The target is chloroplastic translation initiation factor IF-1 from Lamiales.

Target sequence: MTEQKWIHEGLITESLPNGMFRVQLDNGDVVLGYISGKIRRSFIRILPGDKVKIEGSRYDSTRGRIIYRLPKKDSKDSKKDSKDSKKDSKD

Starting minibinder sequence: GRLSYAELGRLNNRAMREAEAEIRRRAARGEVVTEEYEDRVYDEAFDRIIRIVLRLERERAAAQ

A model of the two together, with the target as the first chain:
Amino acid sequence: MTEQKWIHEGLITESLPNGMFRVQLDNGDVVLGYISGKIRRSFIRILPGDKVKIEGSRYDSTRGRIIYRLPKKDSKDSKKDSKDSKKDSKD
Amino acid sequence: GRLSYAELGRLNNRAMREAEAEIRRRAARGEVVTEEYEDRVYDEAFDRIIRIVLRLERERAAAQ
């Protein structure tokens, strides 16, 4: 059985210095999170209003590590981009 | 309760400086510094600071 810590979804409510944030989890709890090195090196900006995945400890649910920024929009914009990729049959 | 933005900034800056100093010490010993190692050092430093922050916020709430 894979030993995986809790991964929660949360909403960024407050931006703090140096890659820290307050995150409201789906269960209503507010935790203190810090961005992972992967996010830091990828120059991903995280702002209030963004949704994230945060990895928490089973023994300390008041803090966590932000591991992924979720898409803010779930619209079909990416589907539009791929819609007309097929036939270039026009002469 | 909550620590102020300035208090959090000072603690977060301390975590960054502690991580940087640890990485410099490893390099000064002639040891390899990989991205994985840097990630562990930064993770540990921030984890330490976050525990301090949460403890202080809890103590401030209890003192009310």

Every structure and binding outcome described here is a computational prediction, not a measurement.

The first mutant changes the binder's M to A at position 16 and I to F at position 50, and the modelled interface deteriorates. In the parent, meaning the best design so far, M16 on the first helix rests against target N18, while I50 on the second sits among target M20, L32, Y34 and R63. The mutant cannot be placed reliably on the target. A rigid ring may crowd the site at position 50, or alanine may give up useful packing. The starting design remains the parent.

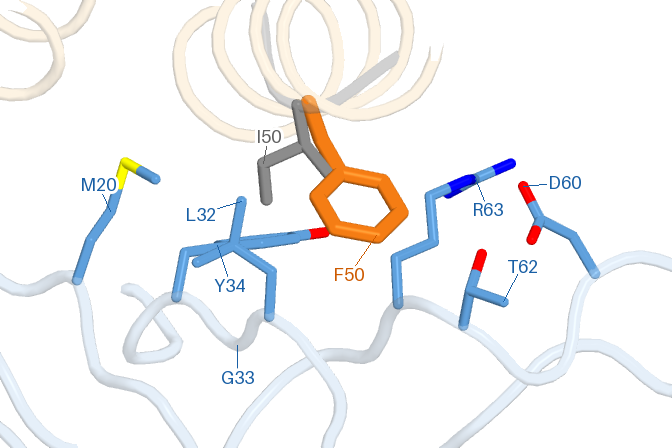
I to F at position 50, overlaid on the parent's pose, with the old side chain gray, the new one orange, and target M20, L32, G33, Y34, T62 and R63 blue. Dashes in these pictures mark polar contacts in a single prediction; a bond that most other predictions lack is treated as absent in the text.

Changing F to L at position 46 and E to V at position 57 is predicted to be damaging. On the parent's second helix, F46 lies against target M20 and Y34, and E57 forms a salt bridge with target R22. The mutant has no dependable binding position. Valine cannot pair with a charge and leucine offers a different packing shape, so either could be responsible.

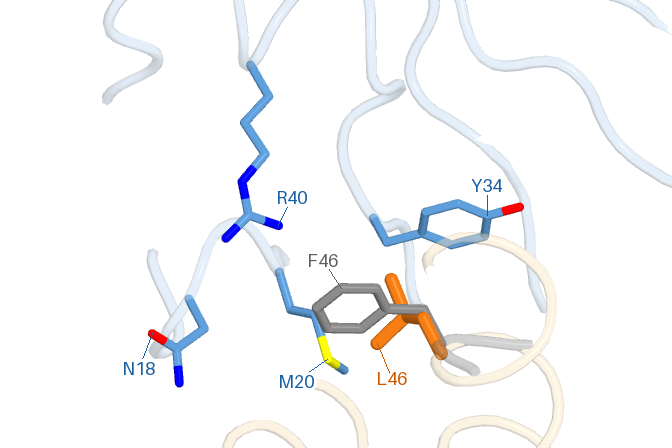
F to L at position 46, overlaid on the parent's pose, near target N18, M20, Y34 and R40.

With R to L at position 2 and Y to F at position 5, the modelled interface deteriorates. The parent's R2, in a loop, pairs with target E14 while lying against the like-charged target R22, and its Y5 touches target L16 and P17. The mutant's placement is uncertain, leaving open whether the lost charge or the lost hydroxyl matters more.

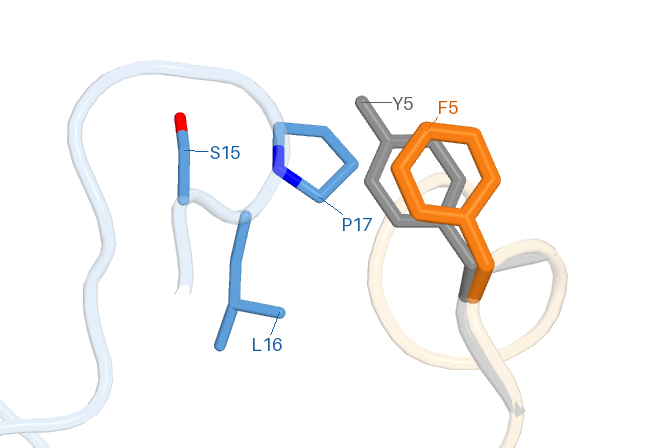
Y to F at position 5, overlaid on the parent's pose, beside target S15, L16 and P17.

The next mutant combines E to R at position 38 with F to M at position 46, and the modelled interface improves greatly. Neither residue at position 38 makes a steady target contact, and methionine keeps phenylalanine's partners, target M20 and Y34. Elsewhere, binder L8 reaches target M20 and binder D39 settles against target G37 and R41, although binder N13 loses its hydrogen bond to target N18. Flexible methionine may let the helices seat more closely, but an indirect effect of the charge reversal is also possible. Both substitutions pass into the new parent.

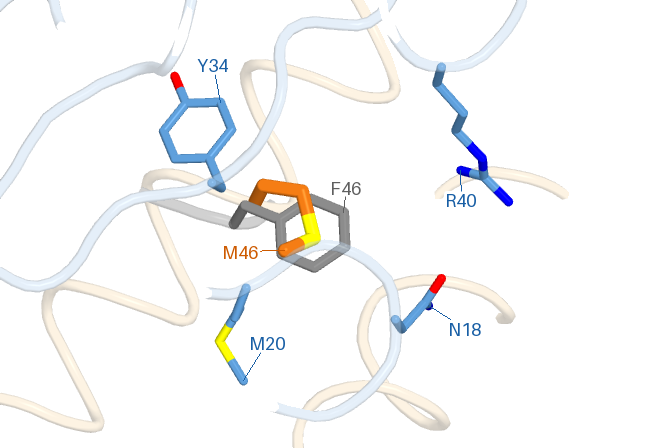
F to M at position 46, with target N18, M20, Y34 and R40.

Substituting G to N at position 9 is predicted to be tolerated, with no clear gain. Glycine on the first helix only grazes target P17, whereas asparagine has a side chain to lay against it. Meanwhile, binder L8 loses contact with target L16, perhaps offsetting the benefit. The parent is retained.

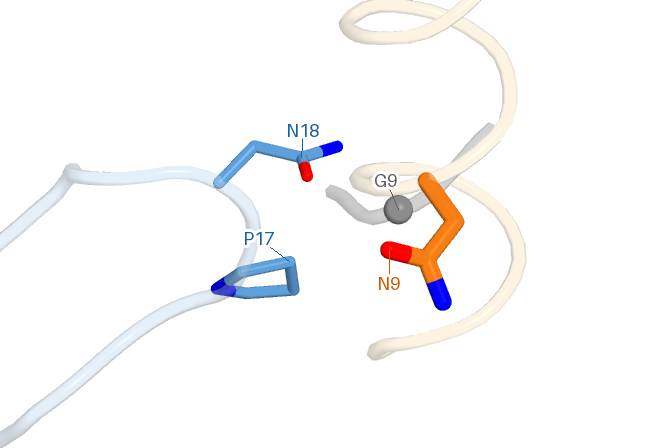
G to N at position 9, beside target P17 and N18.

When D to R at position 43 accompanies D to L at position 47, the modelled interface deteriorates sharply. The parent's D43 forms a salt bridge with target R65 and a hydrogen bond to the backbone of target G37, while its D47 pairs with target R63. Both replacements still touch target Y34, and L47 makes packing contact and a backbone hydrogen bond with target R63, but the salt bridges and the bond to G37 disappear. These target arginines probably favor acidic partners.

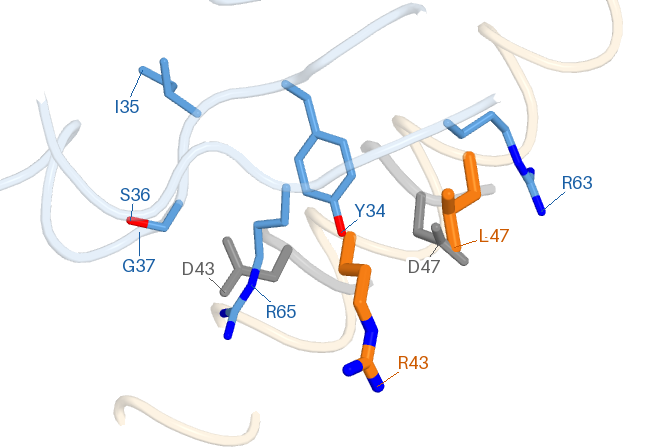
D to R at position 43 and D to L at position 47, with target Y34, G37, R63 and R65.

Pairing G to N at position 9 with I to V at position 50 is predicted to be advantageous. Binder N9 again meets target P17. Valine, one carbon smaller than isoleucine, gives up target G33 but keeps target M20, L32, Y34 and R63. Packing also lapses between binder R2 and target R22, and between binder L8 and target L16. Because N9 alone makes little difference, the gain points to valine, at least alongside N9, and may reflect an easier fit. This double mutant becomes the parent.

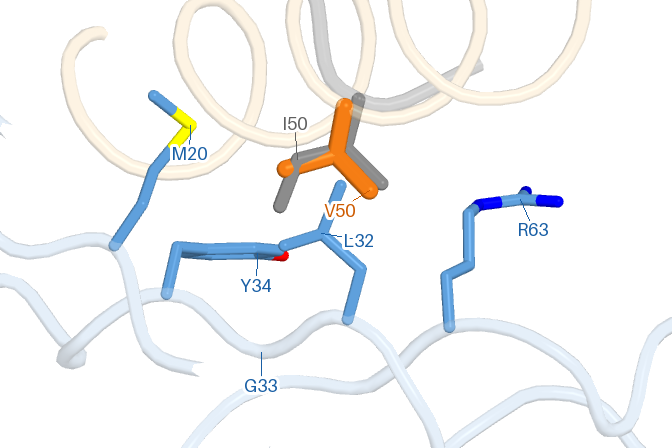
I to V at position 50, among target M20, L32, G33, Y34 and R63.

With N to Y at position 12, the modelled interface improves. Asparagine touches target N18 and donates a hydrogen bond to the backbone of target P17; tyrosine keeps only the N18 contact. However, binder N9 now forms a hydrogen bond with target N18, and binder I49 reaches target M20. The ring may help by adjusting how both helices sit, so it pays to look beyond the substituted residue. Y12 is carried forward in the new parent.

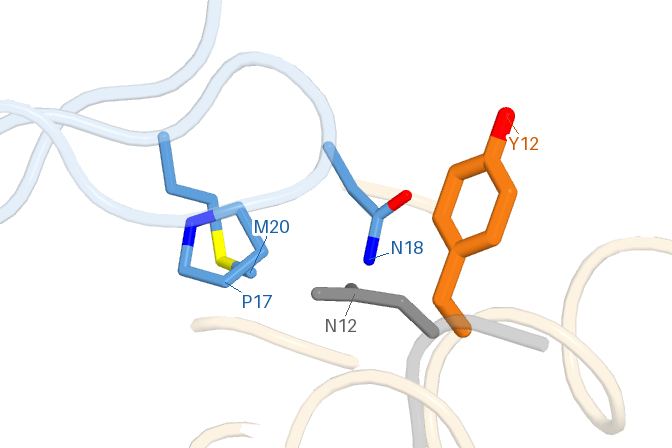
N to Y at position 12, near target P17, N18 and M20.

A mutant carrying R to S at position 2 and V to D at position 50 is predicted to be severely damaging. No reliable complex emerges. In the parent, R2 pairs with target E14, and V50 nestles against target M20, L32, Y34 and R63. Burying a carboxylate in that largely nonpolar patch is probably costly, and serine cannot replace the salt bridge.

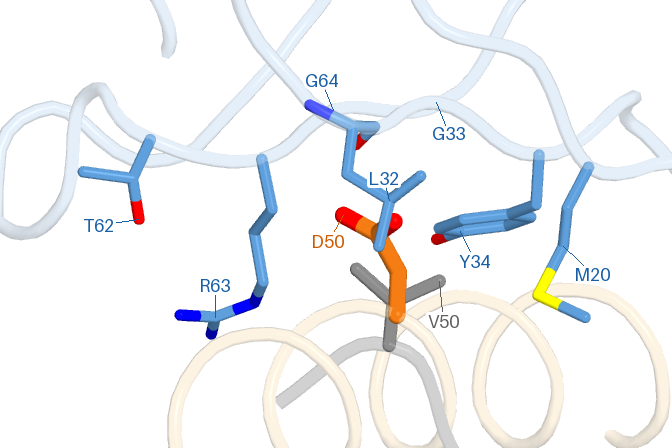
V to D at position 50, overlaid on the parent's pose, among target M20, L32, Y34 and R63.

The modelled interface deteriorates greatly on changing Y to E at position 12 and D to Y at position 43.

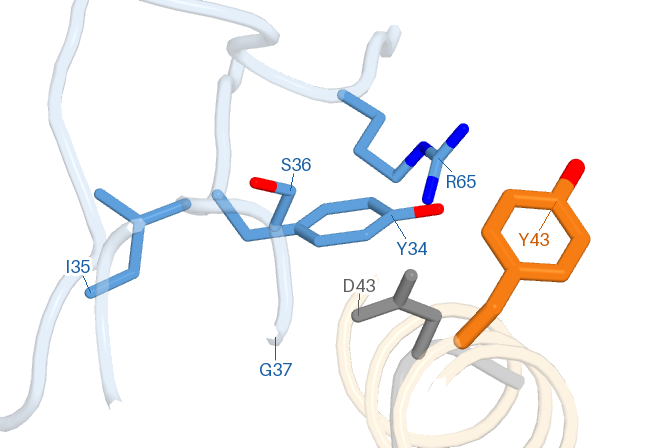
D to Y at position 43, with target Y34, I35, S36, G37 and R65.

The single substitution D to N at position 39 is predicted to be tolerated. Asparagine preserves the contact with target G37 but loses the salt bridge to target R41, while binder Y42 gains packing against target R40. The charge here therefore seems dispensable when the shape is conserved, possibly because binder E35 also pairs with target R41. With no clear benefit, the parent keeps D39.

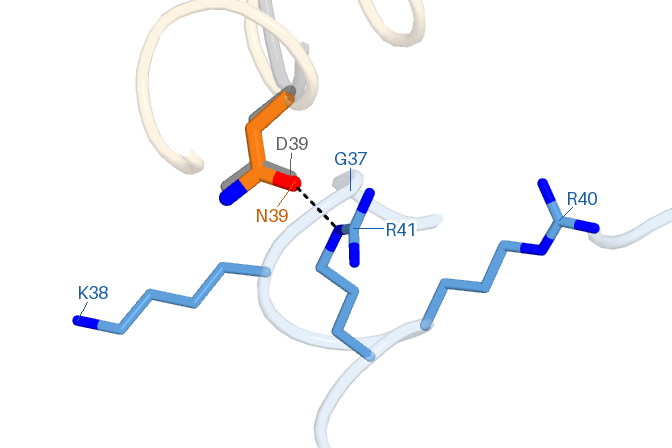
D to N at position 39, near target G37, K38, R40 and R41.

Combining Y to D at position 12 with V to P at position 50 is predicted to be highly damaging. The parent's Y12 covers target N18 and its V50 occupies the patch around target M20 and L32, but the mutant finds no trustworthy arrangement on the target. Proline lacks the backbone hydrogen needed within a helix and may distort it, while aspartate removes the aromatic surface at position 12.

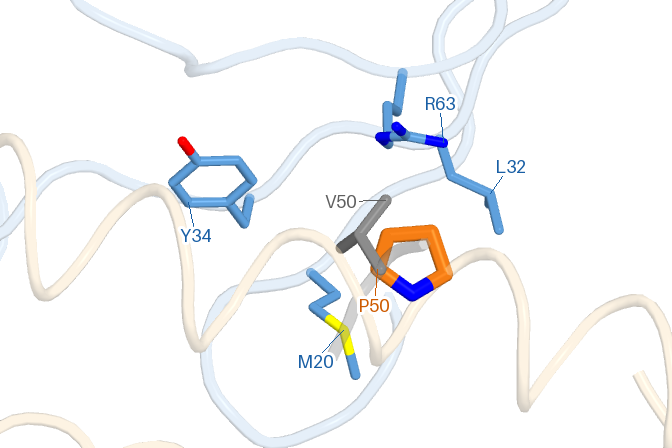
V to P at position 50, with target M20, L32, Y34 and R63.

After M to K at position 46 and V to L at position 50, the modelled interface deteriorates steeply. Lysine keeps target Y34 and adds a hydrogen bond to the backbone of target I35, but both it and binder I49 lose target M20. Leucine retains valine's partners and adds target G33, the contact isoleucine also makes. New contacts need not mean a better design: a charge beside the nonpolar patch, extra bulk at position 50, or both may outweigh them.

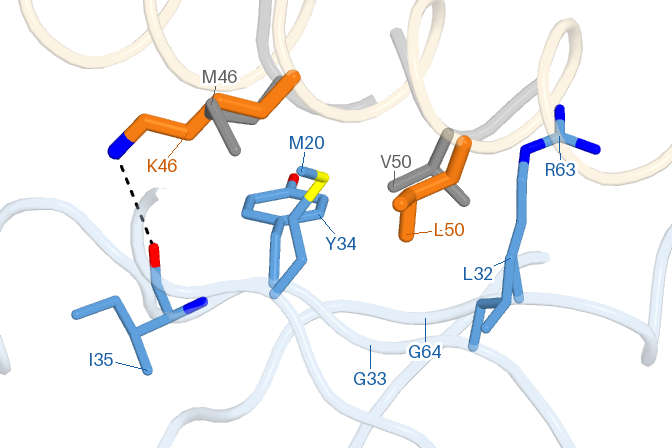
M to K at position 46 and V to L at position 50, with target M20, L32, G33, Y34, I35 and R63.

Changing I to M at position 49 leaves the modelled interface about as good as the parent's. Either side chain rests on target M20, and no other contacts change. This position appears to accept both a branched and an unbranched hydrophobic residue, and the parent keeps isoleucine.

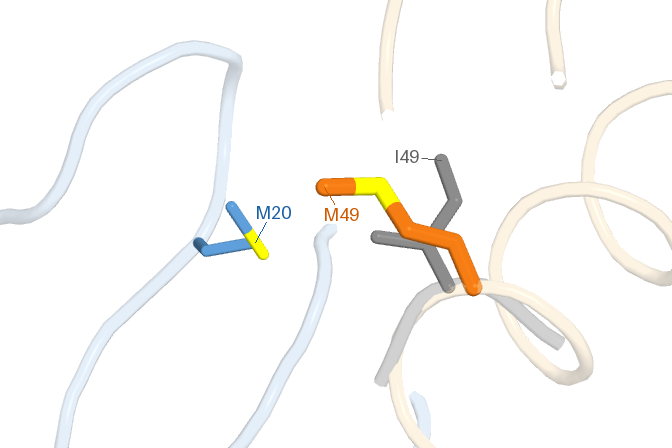
I to M at position 49, beside target M20.

Together, L to V at position 8 and V to A at position 50 are predicted to be strongly damaging. Binder V8 still touches target P17 but no longer reaches target M20. Binder A50 holds target L32 and R63 while losing M20 and Y34. A new hydrogen bond between binder D47 and target Y34 does not compensate. Shortening both side chains probably leaves target M20 poorly enclosed.

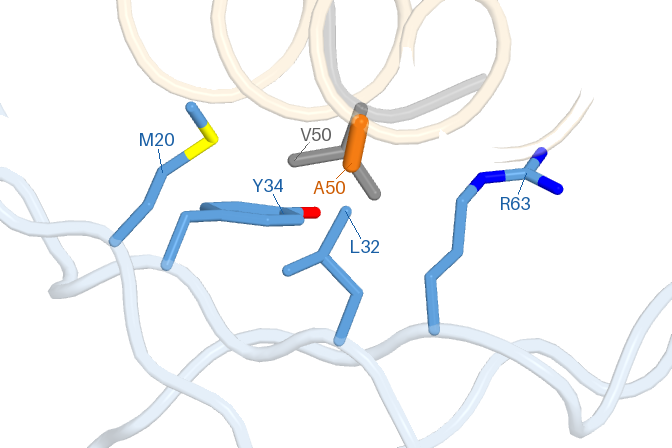
V to A at position 50, among target M20, L32, Y34 and R63.

With R to A at position 2 and D to P at position 39, the modelled interface deteriorates severely. Alanine loses the salt bridge to target E14 and only brushes target R22. Proline stays against target G37, but target R41 loses its pairing with both position 39 and binder E35. Since asparagine is tolerated at position 39, helix distortion or the loss of binder R2 is a likelier cause than the missing aspartate charge alone.

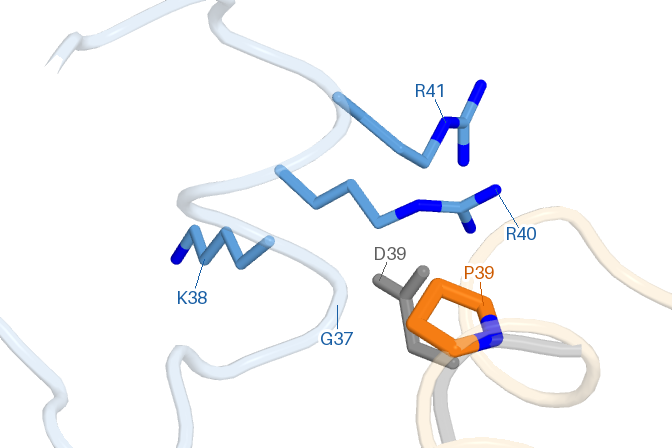
D to P at position 39, near target G37, K38, R40 and R41.

The substitutions Y to S at position 42 and L to F at position 54 are predicted to be damaging. Tyrosine's glancing contact with target R40 vanishes with serine. Leucine touches target L32 and T62, whereas phenylalanine keeps only T62. The flat ring may fit this edge of the nonpolar patch less well, though its effect cannot be separated from serine's.

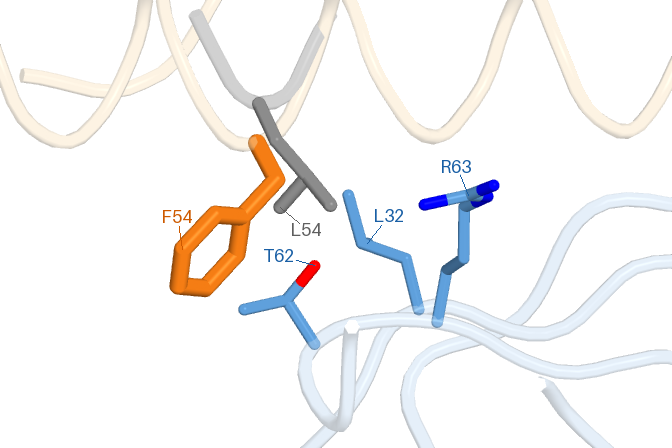
L to F at position 54, with target L32, T62 and R63.

When D to W at position 39 joins D to L at position 47, the modelled interface deteriorates greatly. Tryptophan lies against target R41 without the former salt bridge or the contact with target G37. Leucine keeps the packing against target Y34 and R63 but cannot pair with the arginine's charge. Both mutants containing L47 fare very poorly, which suggests that binder D47 is valuable, although neither tests it alone.

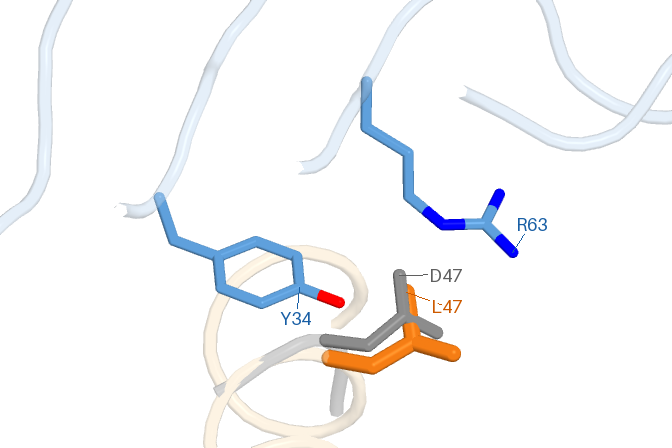
D to L at position 47, beside target Y34 and R63.

The best design overall carries G to N at position 9, N to Y at position 12, E to R at position 38, F to M at position 46 and I to V at position 50. Its interface is confidently modelled and is predicted to be far better than the starting one.

Final sequence: GRLSYAELNRLYNRAMREAEAEIRRRAARGEVVTEEYRDRVYDEAMDRIVRIVLRLERERAAAQ

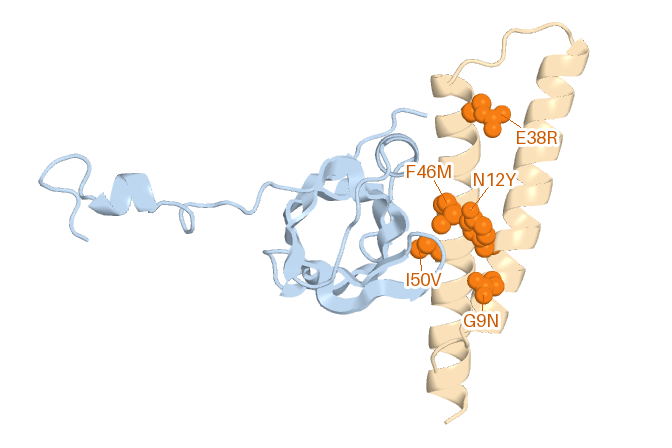
The final complex, with the target pale blue, the binder pale orange, and side chains that differ from the start as orange spheres.

The predictions favor a binder that covers target M20, L32 and Y34 with moderately sized hydrophobic side chains. Binder M46 and V50 lie at the center, supported by L8, V53, L54 and either isoleucine or methionine at position 49. Valine is the preferred residue among those tried at position 50. On the first helix, binder Y5 and L8 cover target P17, while the amide of binder N9 and the ring of binder Y12 engage target N18.

Around this core, the predictions favor complementary charges. Binder D43 and D47 face target R65 and R63, binder E35 and E57 meet target R41 and R22, and binder R2 pairs with target E14. Binder position 39 accepts either aspartate or asparagine.

The changes to avoid, inferred from mutants with paired substitutions, are charges at binder positions 46 and 50, bulky rings at 50 and 54, shortened side chains that uncover target M20, proline within the second helix, and removal of the acids facing target R63 and R65.